A tryptophan sits in a loop of today's target, a DUF1488 domain-containing protein from Paraburkholderia. It has a phenylalanine on one side, and a leucine followed by a pair of acidic residues on the other. Against this protein we compare a ranked series of variants of a helical, 93-residue minibinder. Nothing here is measured at the bench: both the structures and the effects on binding are computed predictions.

Here is the target: MEKPEFEPQILASRQGVSFRLVRGQTLVECVITTAALEAHFWLEDRADDLRILRTFRDGYSRIRAIAERKLLAHLGARVELTPDDFGRH

And here is the starting binder: SVREEIRYYRRIFKRHYRRLKRLYRRAKRLGASERLLRFIRKLLRLLRELDRYYKENGDDPEALEWLKDDVRGFEHGIEELEATFERWLRAMQ

In silico complex, binder last:
Amino acid sequence: MEKPEFEPQILASRQGVSFRLVRGQTLVECVITTAALEAHFWLEDRADDLRILRTFRDGYSRIRAIAERKLLAHLGARVELTPDDFGRH
Amino acid sequence: SVREEIRYYRRIFKRHYRRLKRLYRRAKRLGASERLLRFIRKLLRLLRELDRYYKENGDDPEALEWLKDDVRGFEHGIEELEATFERWLRAMQ
Repeated sequence: MEKPEFEPQILASRQGVSFRLVRGQTLVECVITTAALEAHFWLEDRADDLRILRTFRDGYSRIRAIAERKLLAHLGARVELTPDDFGRH
Repeated sequence: SVREEIRYYRRIFKRHYRRLKRLYRRAKRLGASERLLRFIRKLLRLLRELDRYYKENGDDPEALEWLKDDVRGFEHGIEELEATFERWLRAMQ
């Protein structure tokens, strides 16, 4: 079971959870929106911080896999995951 | 085998679905809020969609890894939902 290498943090806006991936010797800043967590990871609306972080941790393996795929496709320094990034396949 | 493990965890998924469906019926009968009923309906739909995915990918090792995460995540979500429902019931006394 995978765990984040770096502590995830809820954004000040509470609209997402920030986390980091390692690419070679650099860190890539990533965000998953709470909308994505609500749509695909069983987060209820108006969830408190503990629930948001628990939901993120429970789904981290898939979140990381999708973020890594998006990073490869977009060659950017930052990745944002929204509901459209998760689905069947 | 991967196929046998996916079949095993899908049975847990189906158990969660039945548990949620019973909770939905009870919560609706007792007049629970629309917010709570909407959340349960969302979980029921998501479980159906995910079970279809895992049926279609029933021998994929990556799918197995994601299925194990989903089973754990739904268990935690259901526990929170049941706690919320029980708090609501106590407040109704």

Every replacement is in the binder, and each mutant is made from, and judged against, the best design so far, which I call the parent.

We begin with p.Leu46Val/p.Glu80Gln, and the model suggests that it leaves affinity for the target lower than before. A leucine in helix 2 becomes shorter and beta-branched, and a glutamate in helix 3 loses its charge. Neither parent nor mutant can be placed reliably on the target, so contacts offer no explanation. We keep the starting binder.

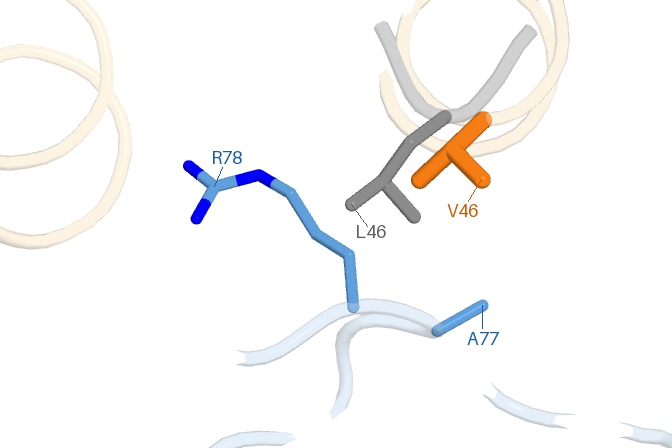
The p.Leu46Val site near target Ala77 and Arg78, with the old binder laid onto the new pose, the old side chain gray, the new one orange and target residues blue. In every panel, a dashed line is a polar contact in that particular model; the text goes by what most predictions agree on, which may be fewer bonds.

Versus the parent, p.Phe39Asn is predicted to bind far better. The binder now has a credible position on the target, in which Asn39, on helix 2, rests against target Glu44 and hydrogen-bonds to target Asp45, including its backbone. A small amide presumably suits this acidic stretch of loop better than a phenyl ring, which has no such bonds to offer. This mutant becomes the parent.

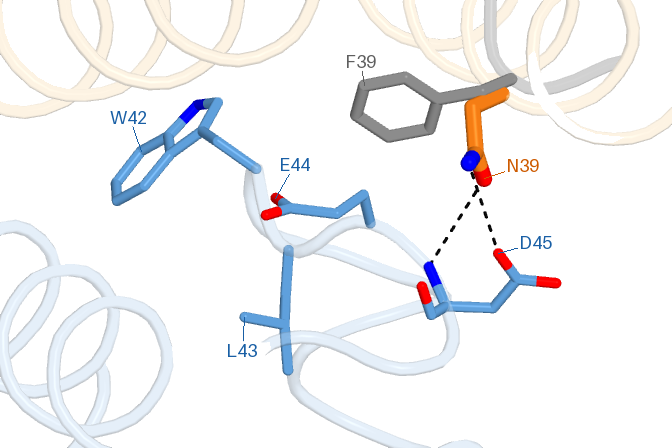
The p.Phe39Asn replacement beside target Trp42, Leu43, Glu44 and Asp45.

With p.Leu43His installed, the design is expected to prove a superior binder. One turn along helix 2, leucine simply lies against target Trp42. Histidine keeps that contact and adds a hydrogen bond to the tryptophan's backbone, so it seems to serve as both a flat surface and a polar partner. Meanwhile binder Leu46 and Leu47 come against Trp42, and binder Arg35 gains a salt bridge with target Asp45. We carry His43 forward.

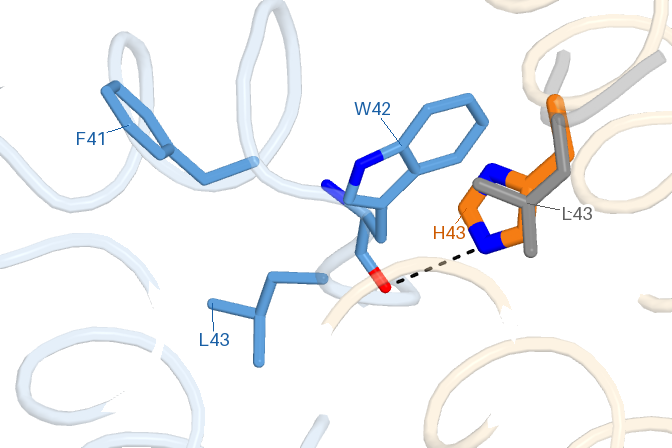
The p.Leu43His replacement with target Phe41, Trp42 and Leu43.

Against the target, the p.His43Met form performs far worse than the parent in the calculation. Methionine still touches target Trp42, but the backbone hydrogen bond is gone. Binder Asp70 gains contact with Trp42, while binder Arg35 and Glu80 stop packing against target Asp45 and Glu44, respectively. Since leucine and methionine both trail histidine, I infer that hydrophobic contact is only part of this position's job. His43 stays.

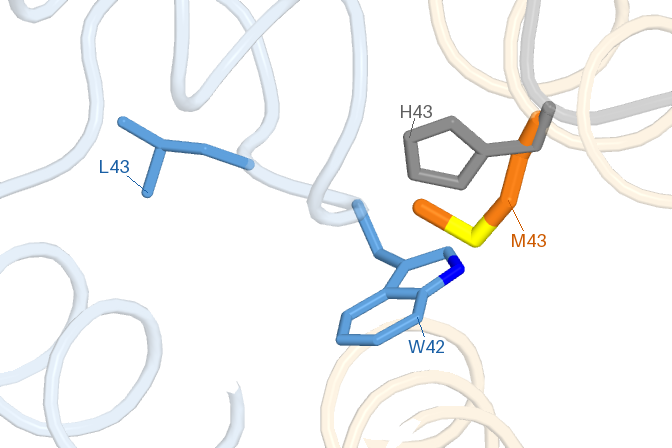
The p.His43Met replacement next to target Trp42 and Leu43.

Set against the parent, p.Glu62Asp is probably an equally good binder, going by the model. Glu62, on helix 3, forms a salt bridge with target Arg69, whereas the shorter aspartate makes no lasting contact. That bridge apparently adds little, as is common for ion pairs that compete with water. A tie leaves the parent in place.

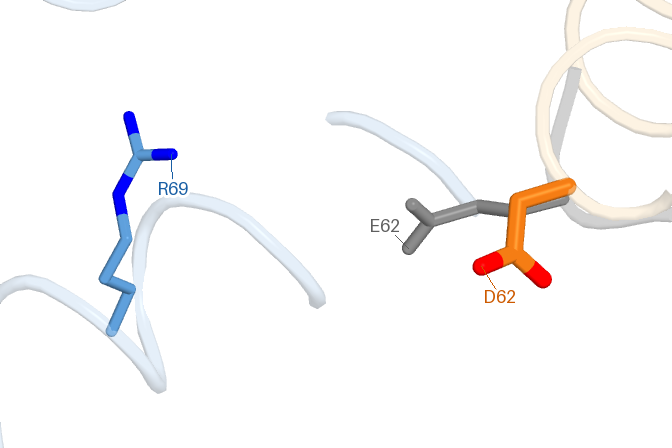
The p.Glu62Asp replacement and target Arg69.

The p.Leu46Trp variant is predicted to be a much weaker binder than the parent. Leu46 nestles against target His40 and Trp42, and the tryptophan touches these and target Phe41 as well. The contacts alone therefore don't explain the loss, though the bulky indole may fit awkwardly where leucine fits comfortably. We retain Leu46.

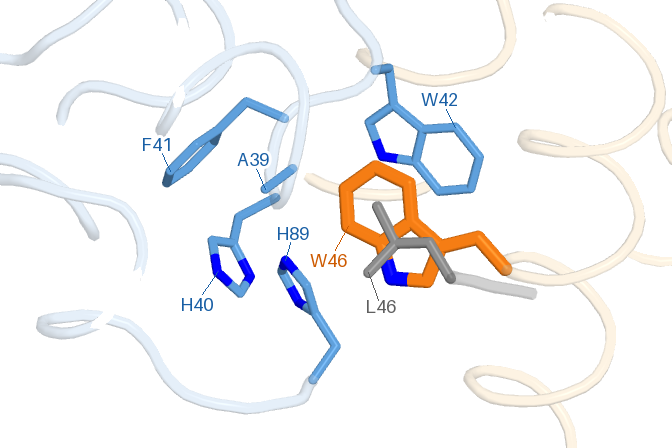
The p.Leu46Trp replacement among target Ala39, His40, Phe41, Trp42 and His89.

For p.Glu65Asp, the model suggests that affinity stays about where it was. Glu65, on helix 3, lies close to another negative charge, target Glu2, and aspartate has no persistent target partner. Drawing the acid back might ease repulsion, but no benefit shows, and Glu65 remains.

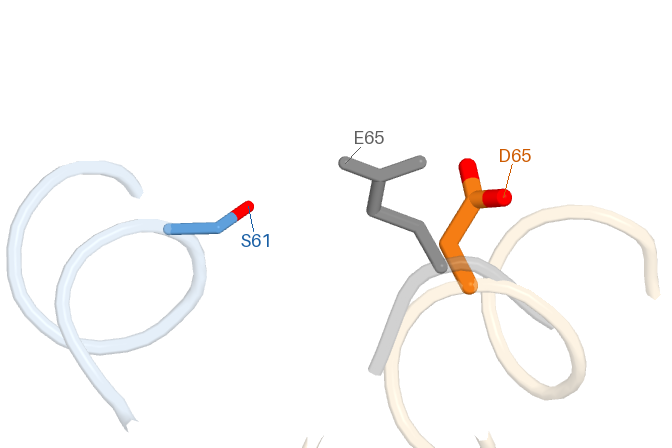
The p.Glu65Asp replacement near target Ser61.

Compared with the parent, p.Arg38Lys is computed to bind about equally well. The arginine, on helix 2, forms a salt bridge with target Asp45. Lysine keeps the positive charge but holds no steady contact, which suggests that this particular bridge is dispensable. The parent is unchanged.

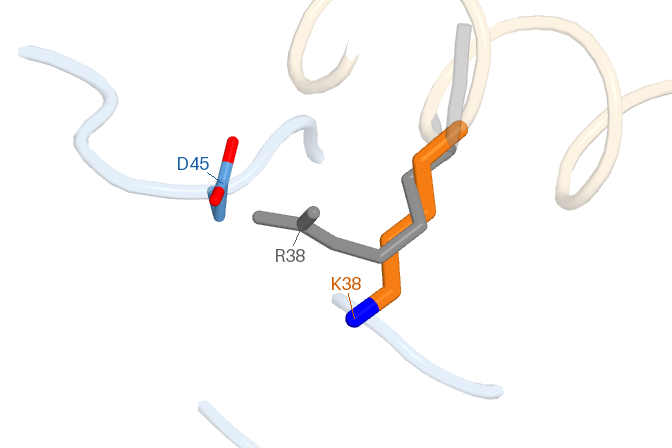
The p.Arg38Lys replacement and target Asp45.

With p.Asn39Gln in place, we have a roughly equivalent binder, by prediction. Asparagine leans on target Glu44 and hydrogen-bonds to both the side chain and the backbone of target Asp45. The longer glutamine keeps the backbone bond and leans on Asp45 instead, while binder Asp69 picks up contact with target Asp58. What the amides share, the bond to the backbone, may be what matters. We continue with Asn39.

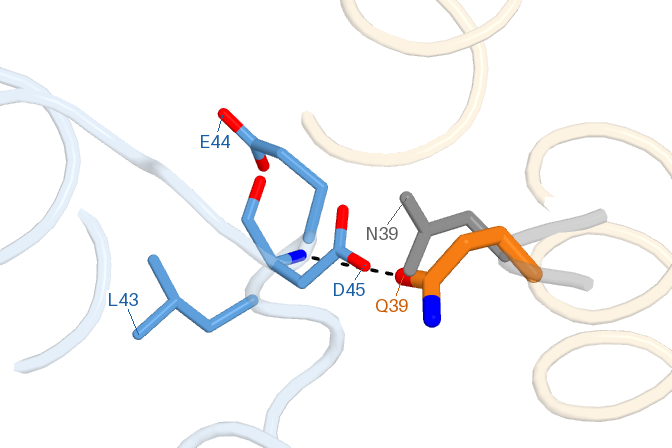
The p.Asn39Gln replacement alongside target Leu43, Glu44 and Asp45.

The p.Asn39Tyr/p.Arg72Ala form is modelled as performing far worse against the target than the parent. In the parent, Asn39 bonds to target Asp45 and Arg72, on helix 3, touches target Met1. The mutant has no trustworthy placement at all. An aromatic ring at position 39 recalls the starting phenylalanine and is a reasonable suspect, but we cannot separate its effect from losing the arginine. Neither replacement is kept.

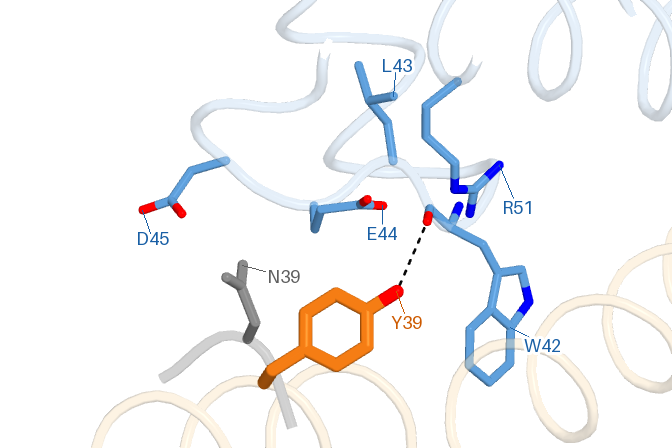
The p.Asn39Tyr replacement with target Trp42, Leu43, Glu44, Asp45 and Arg51.

Versus the parent, p.Asp70Phe/p.Phe74Tyr is probably the weaker binder, and by a wide computed margin. Both positions are on helix 3, where Asp70 grazes target Trp42 and Phe74 packs against it. In the mutant, the binding arrangement becomes uncertain. A new ring and an added hydroxyl could crowd the tryptophan, although either might be responsible alone. The parent stands.

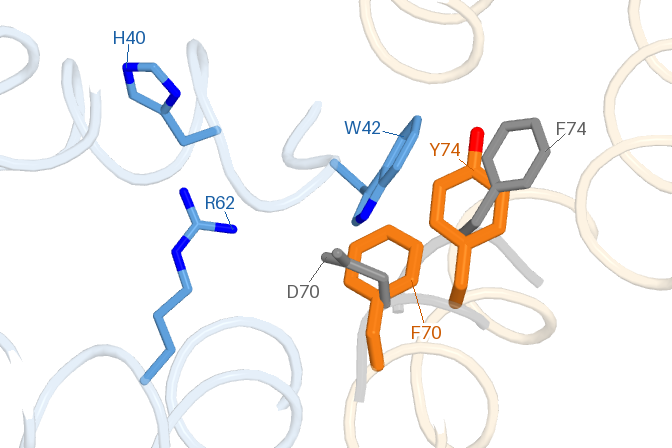
The p.Asp70Phe/p.Phe74Tyr mutant laid onto the parent's pose, with target His40, Trp42 and Arg62.

The p.Lys42Glu variant is expected to be a far weaker binder than the parent. The binder's Lys42, on helix 2, hydrogen-bonds to the backbone of target Glu38 and Leu43; with glutamate, no convincing complex emerges. A carboxylate cannot donate to backbone carbonyls as lysine does, and it brings negative charge toward an already acidic region. Both effects plausibly contribute, and we keep the lysine.

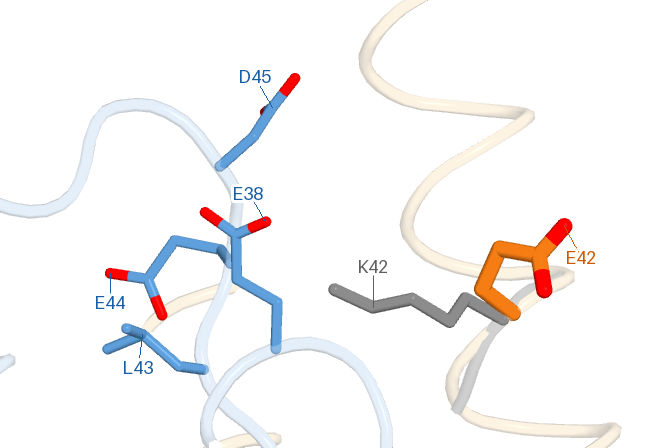
The p.Lys42Glu mutant overlaid on the parent's pose, with target Glu38, Leu43, Glu44 and Asp45.

The model suggests that p.Glu65His leaves affinity essentially unchanged. Histidine removes the like-charge pairing with target Glu2 and hydrogen-bonds to target Ser61, while binder Arg35 loses its packing against target Asp45. These changes may cancel, or each may be too small to matter. Glu65 stays.

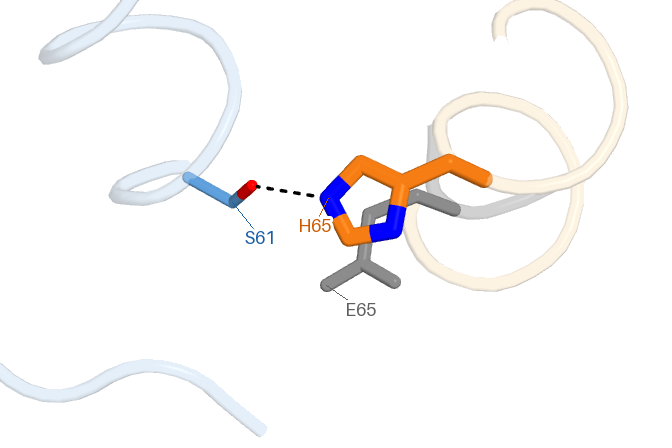
The p.Glu65His replacement beside target Ser61.

Relative to the parent, p.Leu47Phe/p.Thr84Ile is predicted to bind better. The direct contacts don't tell us why: Leu47, on helix 2, packs against target Trp42, yet phenylalanine only brushes it, and position 84, on helix 3, has no stable target contact before or after. Elsewhere, though, binder Phe13 on helix 1 now meets Trp42, and binder Glu65 and Trp66 settle against target Ser61. Perhaps the larger hydrophobic side chains adjust how the helices sit together. Neither can take the credit alone, and both go into the new parent.

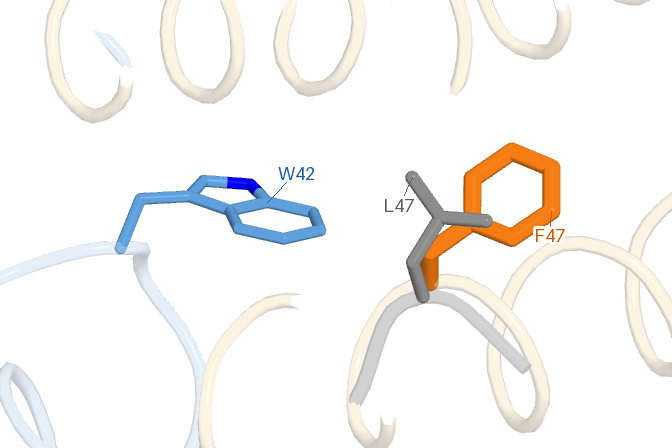
The p.Leu47Phe replacement and target Trp42.

Carrying p.Glu65Asn/p.Trp66Asn, the design is expected to prove an equivalent binder, or nearly so. Glu65 bonds to target Ser61 and lies near target Glu2, while Trp66 spreads across Ser61, Arg62, Ala65 and Arg69 of a target helix. Afterward, Asn65 has no regular partner, Asn66 just skims Arg62, and binder Asp69 loses its hydrogen bonding to Ser61. The contacts don't account for the tie, unless this patch contributes less than its size implies. We stay with the parent.

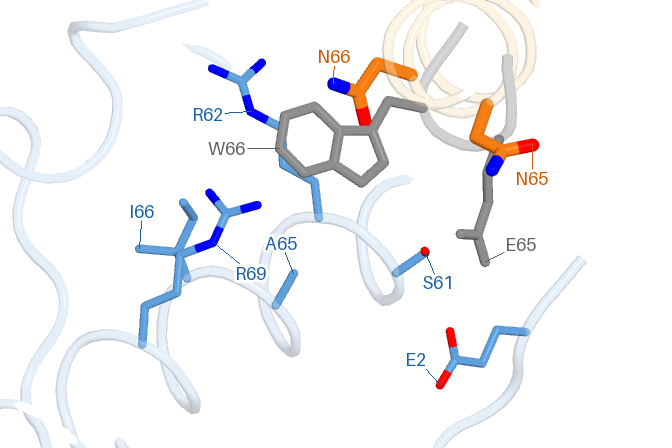
The p.Glu65Asn/p.Trp66Asn replacements with target Glu2, Ser61, Arg62, Ala65, Ile66 and Arg69.

Against the target, the p.Asp70Ile form is computed to perform far worse than the parent. In this parent, Asp70 hydrogen-bonds to target Trp42, presumably through the indole NH. Isoleucine cannot accept that bond, and the mutant is no longer placed with any confidence. The likely lesson is that even a large hydrophobic residue can have a polar edge that needs a partner. Asp70 is retained.

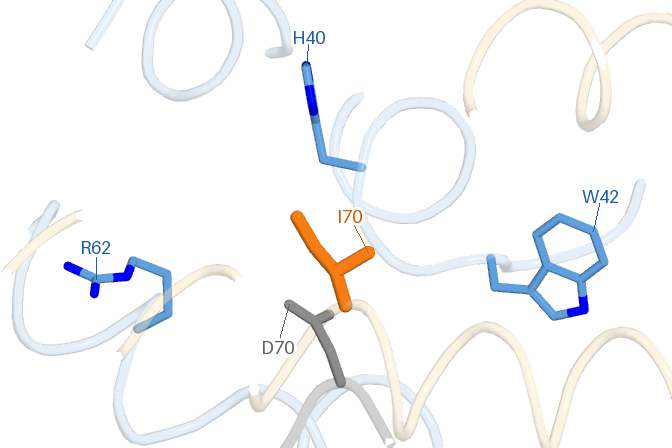
The p.Asp70Ile mutant laid onto the parent's pose, with target His40, Trp42 and Arg62.

Next to the parent, p.Glu65Lys is probably just as good a binder, according to the model. Glutamate packs against and hydrogen-bonds to target Ser61, close to target Glu2, whereas lysine scarcely reaches either. Binder Asp69 also loses its bonds to Ser61 and its contact with target Asp58. Even reversing the charge makes little difference, so position 65 appears tolerant. The lysine is not adopted.

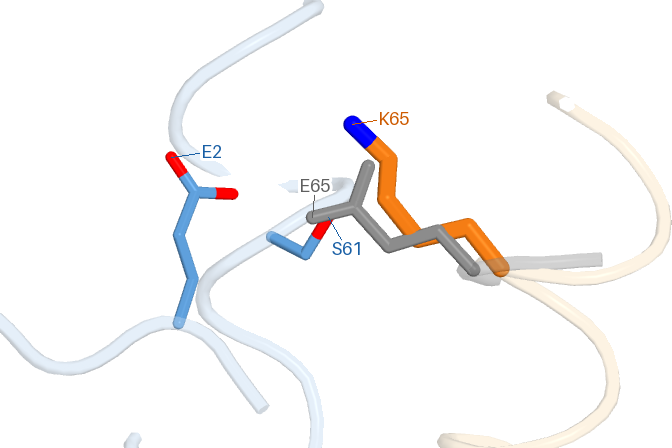
The p.Glu65Lys replacement near target Glu2 and Ser61.

The best design overall, then, is p.Phe39Asn/p.Leu43His/p.Leu47Phe/p.Thr84Ile. It is predicted to bind far better than the start, and its interface is modelled with confidence.

Here is its sequence: SVREEIRYYRRIFKRHYRRLKRLYRRAKRLGASERLLRNIRKHLRLFRELDRYYKENGDDPEALEWLKDDVRGFEHGIEELEAIFERWLRAMQ

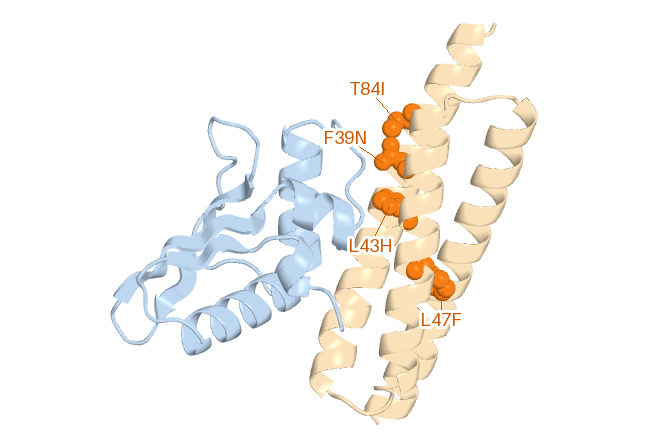
The whole final complex, with the target pale blue, the binder pale orange and the side chains that differ from the start as orange spheres.

So what does this target want? The predictions favor a binder that surrounds target Trp42 and also satisfies its polar groups. Binder Phe13, Leu46, Leu50 and Phe74 supply the hydrophobic surface, His43 both packs and bonds to the backbone, and Asp70 offers an acceptor for the indole. Binder Phe47 and Ile84 are favored as a pair, possibly for indirect reasons. Along the neighboring acidic loop, the predictions favor donors that reach the target's backbone: an amide, asparagine or glutamine, at binder position 39 and a lysine at 42, with Arg35 alongside. Binder positions 38, 62, 65 and 66 look more forgiving, at least for the replacements we have seen.

As for what to avoid in the binder, the predictions argue against an aromatic ring at 39, an acid at 42, a purely hydrophobic side chain at 43 or 70, and the bulk of tryptophan at 46. They favor a close fit around the target's tryptophan, with hydrogen-bonding partners for its ring and its loop.